The target is a DUF4440 domain-containing protein from Vibrio. The site is a largely helical surface that mixes hydrophobic and charged side chains, with a strand running beside it.

Target sequence: MTNLDLEKLIIEKELSLLTFEVRHSESALKSLLSSEFLEVGASGDYFGLPEVLNELPIQNNWKCHAQDFEFRKLDENIAQLIFRAHITTRDNVVGAYSRRTSIWRLEVDGWKMVYHQGTKVDKFELKP

The binder is a nanobody (VHH) with this starting sequence: QVQLQESGGGLVQAGGSLRLSCAAAGRTDEIFAMGWFRQAPGKEREFVGTMLRSDGETYYADSVKGRFIISRDNAKNTVYLQMNSLKPEDTAVYYCAARRRYGNTYWGDGYWGQGTQVTVSS

The two are predicted to dock like this:
């Protein structure tokens, strides 16, 4: 697999994790998130896979727009994505702007996200 | 500018099998995933499963995992849903859906087919 092929695959996995349907499926989340998964949220929350699985939201108006992906292959089995995101919810329709990073690791059953971090940033122009 | 064409719906007895097809046409280079949703009468549309374009990895709703299998034919830009061990509660209109690489992650913002009826009788 070329680095370009790997970049495309890892971006697709990241995008799938942002979809409503994947975020509401425990089996899908376990396929994409490592058992060692940790997140530092843009608001400073710190949590892992058990919290993600226990907090499966019953909502259908959560939205994320992801753009400006940058890919770094850090090792044969480790990749990093960096991107900008705009996230809106029912309670915050103006939304929040952040720069996000994810570390993906090749595990026995495929590539899984082991780390995600968001950092609040100033508003940026959303691409169509 | 992606058109999705579903086929393969019909009537099947409980315990039986059925295979749905969804062919994609148009600007398919923007699609990162194709998959299936279903809607039973009086219920909200629910996720069934999806497949990623790059490596064909699949993700399923918990209610169908182990019974339903998504596969593809890349030469035809077609994904399939093999439904096994069907139960009356699987009765629904099944929709093919495709997700765009750019755009909103909300499930209603992708491309959708017209739907195909699957009826599972006792």
């Amino acid at each position: 697999m070329t680095n370009l092929d790997l970049e495309k695959l890892i971006i697709e996995k990241e995008l799938s994790l942002l979809t409503f349907e994947v975020r509401h499926s425990e089996s899908a989340l376990k396929s994409l998130l490592s058992s060692e998964f940790l997140e530092v949220g843009a608001s400073g929350d710190y949590f892992g896979l058990p919290e993600v699985l226990n907090e499966l939201p019953i909502q259908n108006n959560w939205k994320c727009h992801a753009q400006d992906f940058e890919f770094r292959k850090l090792d044969e089995n480790i990749a990093q994505l960096i991107f900008r995101a705009h996230i809106t919810t029912r309670d915050n329709v103006v939304g929040a702007y952040s720069r996000r990073t994810s570390i993906w690791r090749l595990e026995v059953d495929g590539w899984k996200m082991v780390y995600h971090q968001g950092t609040k940033v100033d508003k940026f122009e959303l691409k169509p | 500018q992606v058109q999705l064409q579903e086929s393969g719906g019909g009537l099947v007895q409980a315990g039986g099998s059925l295979r749905l097809s969804c062919a994609a046409a148009g600007r398919t280079d923007e699609i990162f995933a194709m998959g299936w949703f279903r809607q039973a009468p009086g219920k909200e549309r629910e996720f069934v499963g999806t497949m990623l374009r790059s490596d064909g990895e699949t993700y399923y709703a918990d209610s169908v995992k182990g019974r339903f299998i998504i596969s593809r034919d890349n030469a035809k830009n077609t994904v399939y849903l093999q439904m096994n061990s069907l139960k009356p509660e699987d009765t629904a209109v099944y929709y093919c859906a495709a997700r765009r690489r750019y755009g909103n992650t909300y499930w209603g913002d992708g491309y959708w087919g017209q739907g195909t009826q699957v009826t599972v009788s006792s």

Nothing here is measured: all structures and outcomes come from computational prediction. Residues are numbered sequentially along each chain, not by an antibody scheme.

At the start, all three of the nanobody's binding loops, or CDRs, meet the target. CDR1 lies against the helix carrying target Glu12 and Leu15, CDR2 makes polar contacts with Glu12 and Lys13, and CDR3 reaches Glu21 and the region around Cys64. Each variant is compared with the baseline, the best design so far, and a mutation is carried forward only if it improves on that design.

## Variant 1: R101L

What happens when R101L replaces a charged CDR3 arginine with a hydrophobic leucine?

Result: Predicted binding is essentially unchanged, so the starting design remains the baseline. Arg101 only grazes target Ile11 and Leu15, and leucine does the same. Its chemistry suits these neighbours, but it apparently makes too little contact to profit.

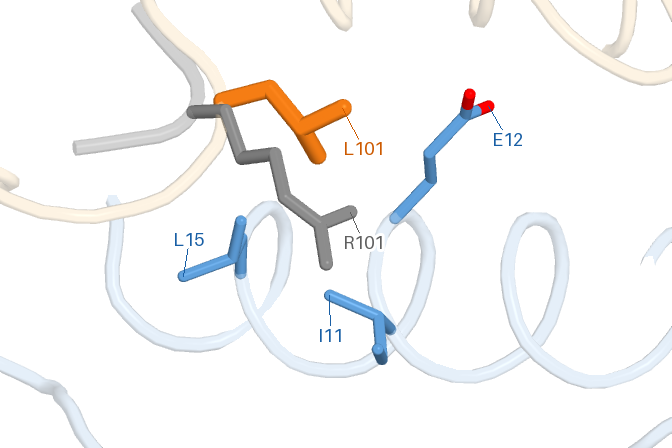
R101L is shown near target Ile11, Glu12 and Leu15, with the old side chain in gray, the new one in orange and target residues in blue. Here and below, any dashes link polar atoms that lie close in one sampled model; the discussion ignores those that don't recur across predictions.

## Variant 2: D55T

How does the binder respond to D55T, which trades a CDR2 aspartate for neutral threonine?

Result: The mutation is expected to hurt. Asp55 rests against target Leu9 and forms a salt bridge with Lys13, whereas threonine keeps only the Leu9 contact. Binder Leu52 also loses touch with that lysine. The missing charge pair is the likeliest cause.

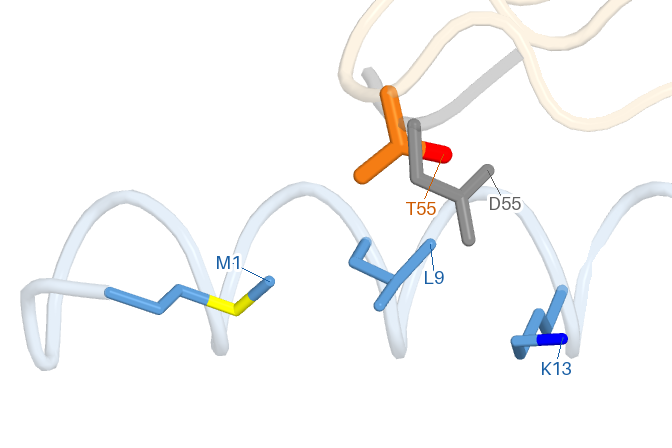
D55T is shown with target Met1, Leu9 and Lys13.

## Variant 3: Y106H

Y106H puts a smaller, more polar ring into CDR3. What follows?

Result: This variant is a poorer predicted binder. Tyr106 lies against target Asn61 and Lys63, but histidine reaches only Lys63. Farther away, binder Tyr59 loses its hydrogen bond to target Lys13, and binder Phe32 parts from Ser16. A new contact between binder Trp107 and target Glu21 seems too little to compensate.

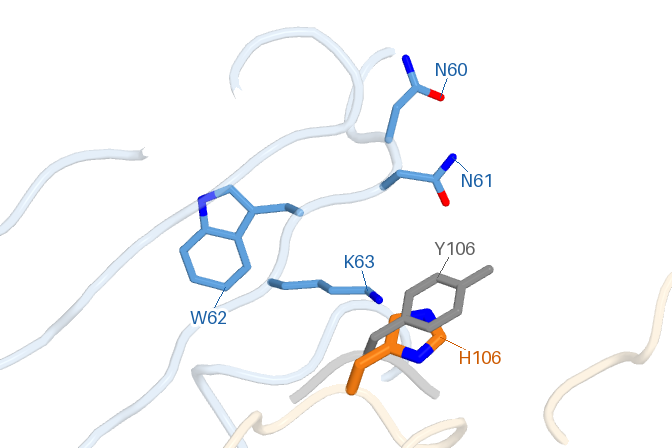
Y106H is shown with target Asn60, Asn61, Trp62 and Lys63.

## Variant 4: R53F

What does R53F do by swapping a flexible CDR2 arginine for an aromatic ring?

Result: It is predicted to diminish binding sharply. The backbone of Arg53 hydrogen-bonds to target Glu12, while phenylalanine hardly meets that residue. Binder Phe32 also loses contact with target Ser16. A side chain can influence where its backbone sits, so the bulky ring may disturb the loop's fit.

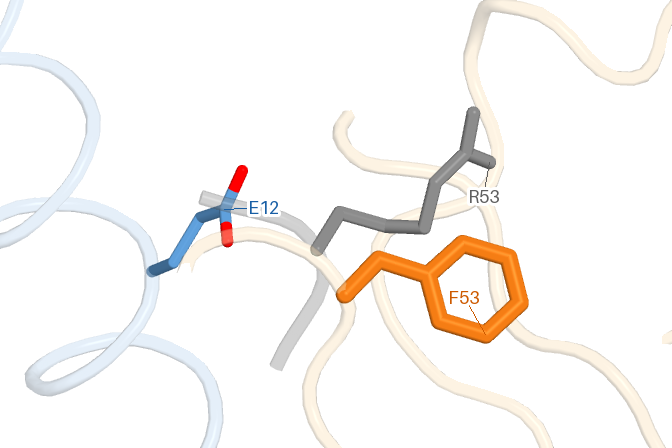
R53F appears beside target Glu12.

## Variant 5: W107I

W107I exchanges a large CDR3 tryptophan for a compact, branched isoleucine. How does the design fare?

Result: The modelled interface improves, and W107I enters the baseline. Tryptophan only brushes target Phe20, and isoleucine only brushes Cys64, while binder Thr105 loses a hydrogen bond to the Cys64 backbone. These contacts do not explain the gain. Possibly the smaller residue lets CDR3 settle differently.

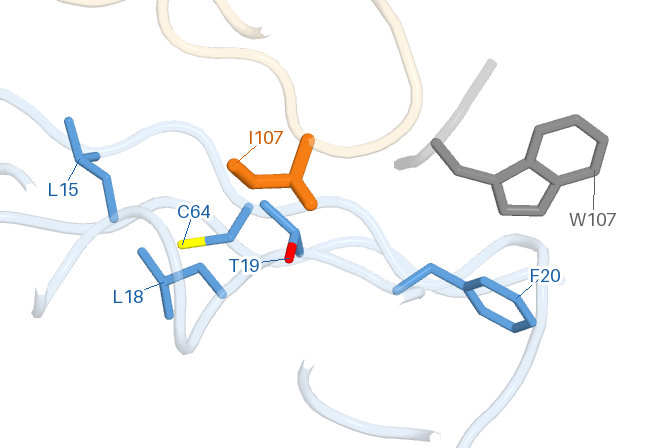
W107I is shown with target Leu15, Leu18, Thr19, Phe20 and Cys64, the old binder overlaid on the new pose.

## Variant 6: F32K

What is the effect of F32K, which places a positively charged lysine in CDR1?

Result: The variant is expected to be a much weaker binder. In the baseline, Phe32 covers target Glu12 and Leu15. With lysine, the prediction finds no reliable placement for the nanobody, so new contacts cannot be read. Pairing with Glu12 might look attractive, but the ring's packing probably matters more.

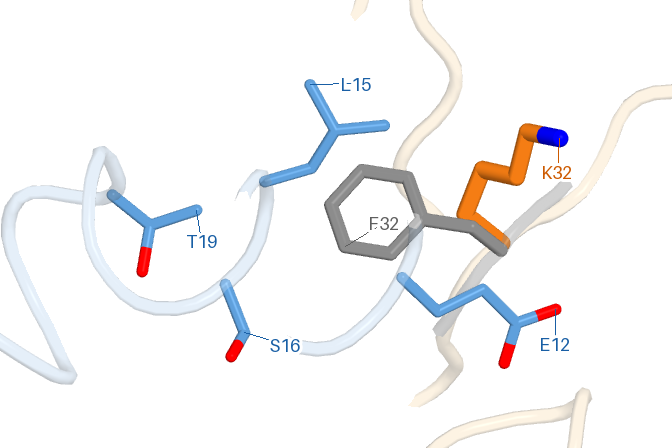
F32K is overlaid on the earlier design's pose, near target Glu12, Leu15, Ser16 and Thr19.

## Variant 7: F32N

And what of F32N, with a small, neutral, polar residue at the same position?

Result: The modelled interface deteriorates badly. Asparagine touches target Glu12 but not Leu15, and the nanobody shifts. Binder Arg99 gives up its salt bridge with target Glu21 and its contact with Thr19, turning to Glu12, Leu15 and Ser16. This suggests that Phe32 helps set the position of the whole binder.

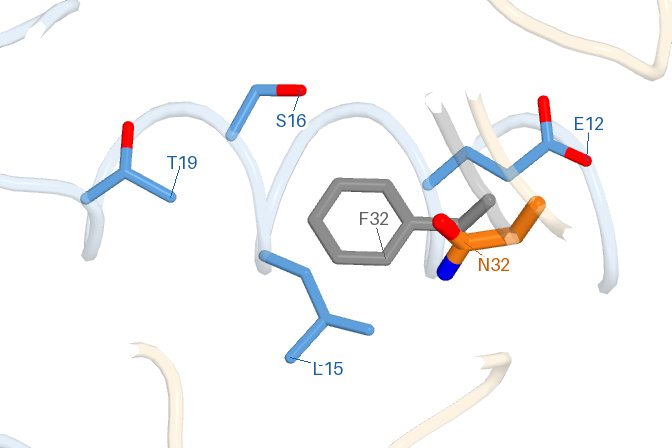
F32N is shown with target Glu12, Leu15, Ser16 and Thr19.

## Variant 8: A33M

What comes of A33M, which lengthens the next CDR1 side chain from alanine to methionine?

Result: The mutation is predicted to boost binding and joins W107I in the baseline. Alanine has no consistent contact, whereas methionine reaches target Ser16, Thr19, Glu21 and Val22. Its flexible, nonpolar chain probably fills unused space, outweighing the loss of a backbone hydrogen bond from binder Tyr60 to target Ser25.

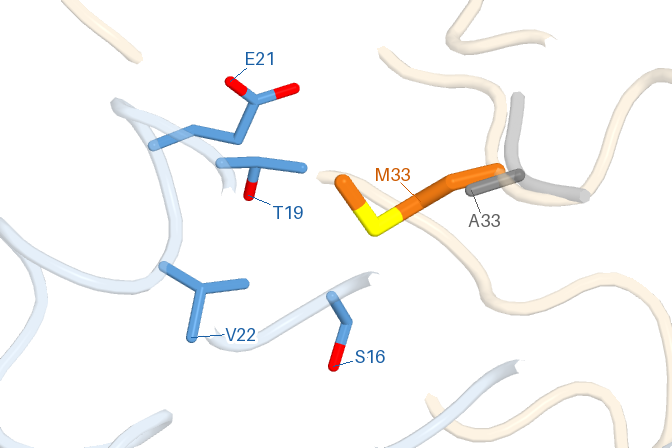
A33M appears with target Ser16, Thr19, Glu21 and Val22.

## Variant 9: Y106F

Y106F removes only the hydroxyl from a CDR3 tyrosine. How does the prediction respond?

Result: Expected binding stays about level, and tyrosine is retained. In this baseline Tyr106 has different partners than at the start: it lies against target Leu15 and Leu18 and shares a backbone-to-backbone hydrogen bond with Ala66. Phenylalanine preserves all of this, so the hydroxyl appears dispensable.

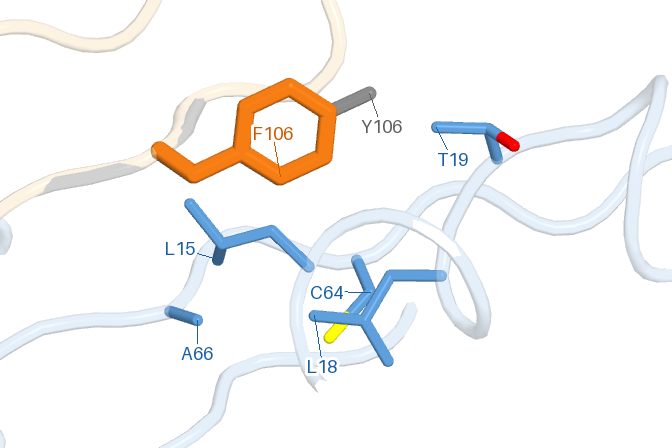
Y106F is shown with target Leu15, Leu18, Thr19, Cys64 and Ala66.

## Variant 10: R53A

What happens when R53A trims the CDR2 arginine to a methyl group?

Result: The variant is a comparable predicted binder and is not adopted. Arg53 makes only glancing contact with target Glu12 in this baseline, as does alanine. The earlier setback with phenylalanine therefore seems to reflect the added ring more than the lost charge.

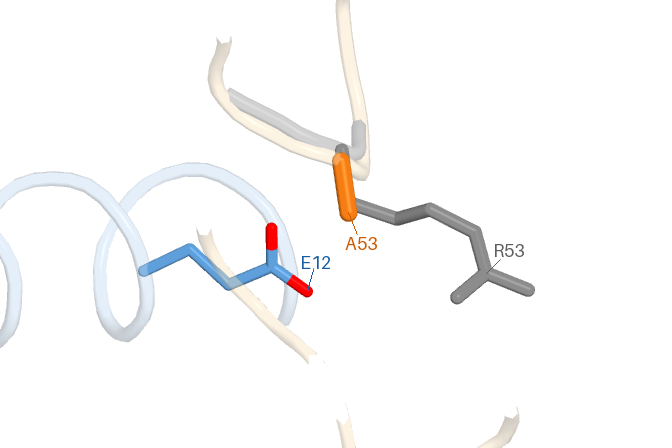
R53A appears beside target Glu12.

## Variant 11: F32L

F32L keeps this CDR1 position hydrophobic but removes its ring. What is the outcome?

Result: This is a far poorer predicted binder. Phe32 here contacts target Glu12, Leu15 and Thr19, and leucine misses Thr19. Binder Met33 also loses target Val22, and binder Ser54 loses Leu9. Hydrophobicity alone seems insufficient, and the ring's size and flat shape probably count.

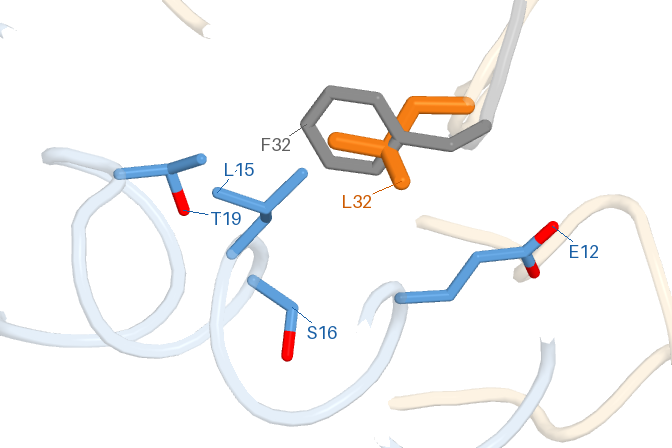
F32L is shown with target Glu12, Leu15, Ser16 and Thr19.

## Variant 12: R101F

How does R101F, an aromatic replacement for the CDR3 arginine, affect the design?

Result: The variant is expected to be a stronger binder, and R101F is carried forward with A33M and W107I. Arg101 rests on target Leu15 alone, while phenylalanine spans Ile11, Leu15 and Phe69. Binder Arg53 regains its backbone hydrogen bond to target Glu12, although binder Met33 loses Val22.

A broad ring plausibly covers this hydrophobic patch better than leucine can. Leucine was tried on an earlier baseline, however, so the comparison is imperfect.

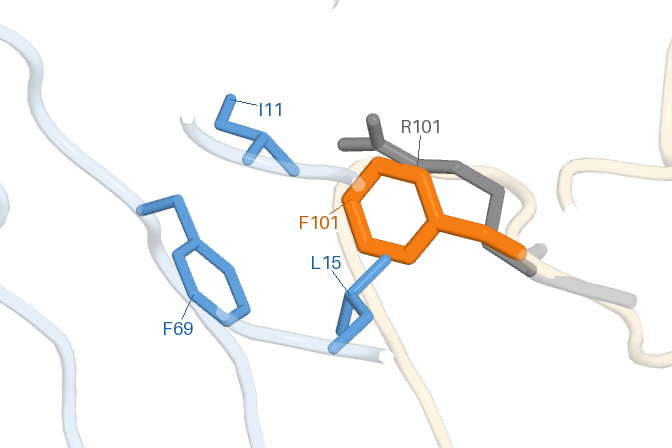
R101F appears with target Ile11, Leu15 and Phe69.

## Variant 13: N104Y

What does N104Y bring by replacing a small CDR3 amide with tyrosine?

Result: It is predicted to diminish binding. Asn104, initially beside target Lys63, now nestles against Asp68 and Phe69 and hydrogen-bonds to the backbone of each. Tyrosine loses these interactions and merely skims target His65, which binder Thr105 no longer contacts. The ring probably cannot reproduce the amide's close polar fit.

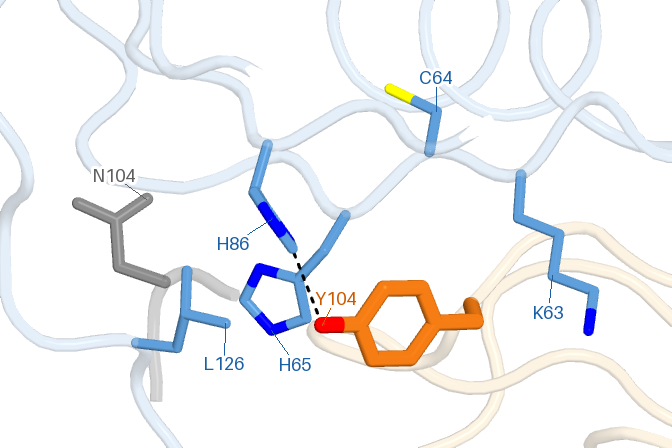
N104Y is shown with target Lys63, Cys64, His65, His86 and Leu126, the old binder overlaid on the new pose.

## Variant 14: F32L

How does the CDR1 mutation F32L fare now that the baseline includes Phe101?

Result: It is again expected to hurt, though less severely. Both phenylalanine and leucine touch target Glu12 and Leu15, so the visible differences lie elsewhere. Binder Met33 loses target Thr19 and Glu21, and binder Leu52 loses Lys13. The ring may help keep nearby residues seated.

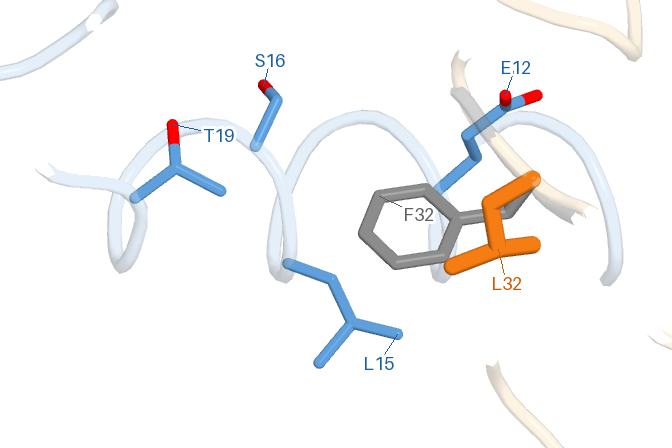
F32L appears with target Glu12, Leu15, Ser16 and Thr19.

## Variant 15: S54Q

S54Q gives CDR2 a longer polar side chain. What does that change?

Result: The modelled interface is about as good as before, so serine stays. Ser54 touches target Leu9 and hydrogen-bonds to Glu12 through both backbone and side chain. Glutamine drops the side-chain bond but adds contact with Lys8, which may be an even trade.

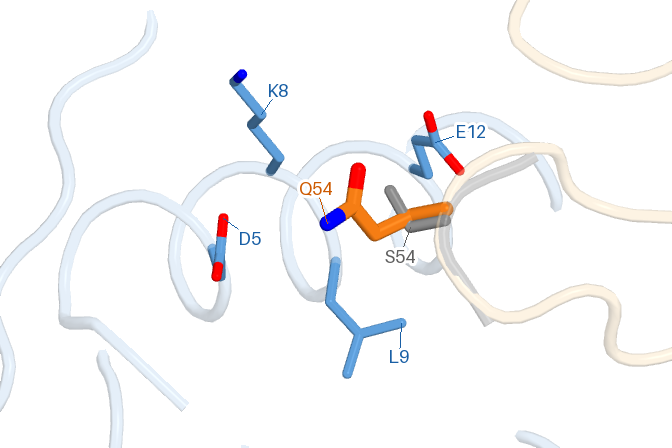
S54Q is shown with target Asp5, Lys8, Leu9 and Glu12.

## Variant 16: R53K

What follows from R53K, which exchanges one positive CDR2 residue for another?

Result: Little changes in predicted binding, and the baseline stands. Lysine makes the same backbone hydrogen bond to target Glu12 as arginine. Together with the alanine variant, this suggests some freedom at the position, although phenylalanine shows its limits.

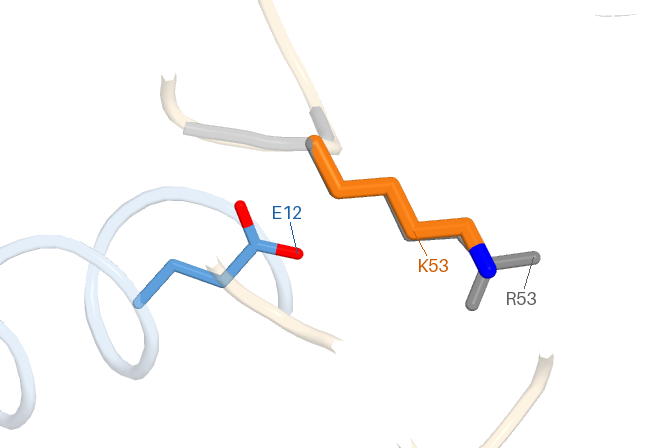
R53K appears beside target Glu12.

## Variant 17: N104G

What happens when N104G removes this CDR3 side chain altogether?

Result: The modelled interface deteriorates. The hydrogen bonds and packing with target Asp68 and Phe69 give way to faint contacts with His65, Ala66, Gln67 and Pro128, and binder Thr105 loses Gln67. Since both a larger and a smaller residue fall short, asparagine's particular geometry probably holds this part of the loop in place.

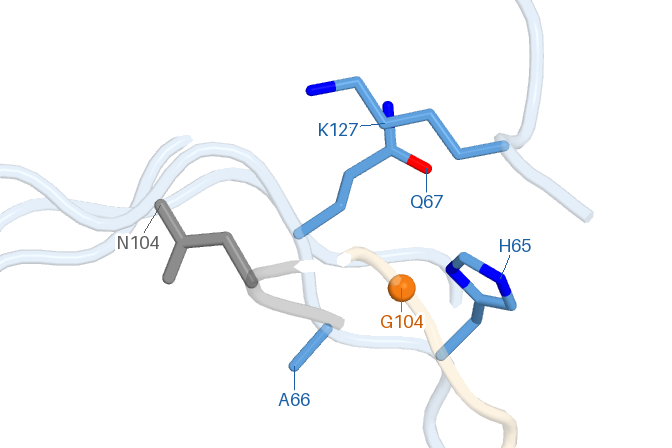
N104G is shown with target His65, Ala66, Gln67 and Lys127, the old binder overlaid on the new pose.

## Variant 18: L52E

L52E turns a hydrophobic CDR2 leucine into a negatively charged glutamate. How does the binder fare?

Result: It is expected to bind about equally well, and leucine is kept. Leu52 leans on target Lys13, whereas glutamate forms a salt bridge with it and a hydrogen bond to Ser16. Binder Phe32 gains target Thr19, but binder Met33 loses Ser16 and binder Arg53 loses its bond to Glu12. Those losses, and the cost of drawing a charge out of water, may cancel the gains.

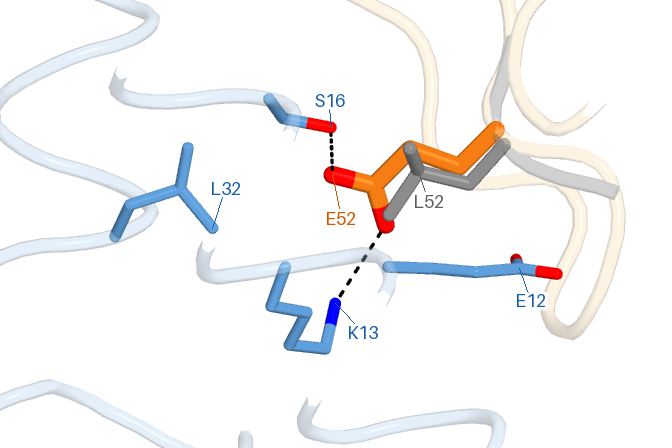
L52E is shown with target Glu12, Lys13, Ser16 and Leu32.

## The final design

The best design overall is variant 12, which combines A33M, R101F and W107I. It is a far better predicted binder than the starting nanobody, and its interface is modelled with confidence.

Final sequence: QVQLQESGGGLVQAGGSLRLSCAAAGRTDEIFMMGWFRQAPGKEREFVGTMLRSDGETYYADSVKGRFIISRDNAKNTVYLQMNSLKPEDTAVYYCAARRFYGNTYIGDGYWGQGTQVTVSS

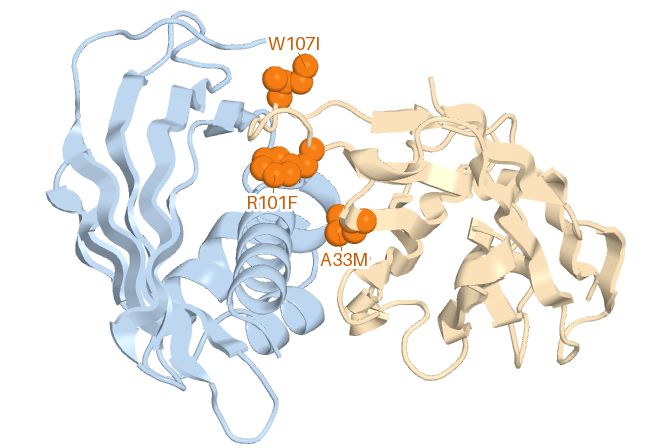
The whole final complex is shown with the target in pale blue, the binder in pale orange and the side chains that differ from the start as orange spheres.

## What this target wants

The predictions favor nonpolar coverage of the target helix around Leu15. On the binder, that means phenylalanine at 32, methionine at 33 reaching toward target Thr19 and Glu21, and phenylalanine at 101 over target Ile11, Leu15 and Phe69. Tyrosine and phenylalanine serve similarly at 106. Isoleucine is preferred to tryptophan at 107, for reasons the contacts leave unclear.

Around this core, the predictions favor well-placed polar groups. Binder Asp55 and Glu57 pair with target Lys13, binder Arg99 pairs with target Glu21, and binder Arg53 and Ser54 hydrogen-bond to target Glu12, though positions 57 and 99 are untested by mutation. Binder Asn104 supplies a compact amide against the target backbone near Asp68 and Phe69.

Binder positions 52, 53 and 54 accept some substitutions without predicted gain, even one that adds a salt bridge. The changes to avoid in these models are replacing Phe32, even with leucine, putting phenylalanine at 53 or histidine at 106, exchanging Asp55 for neutral threonine, and swapping Asn104 for a bulky ring or glycine.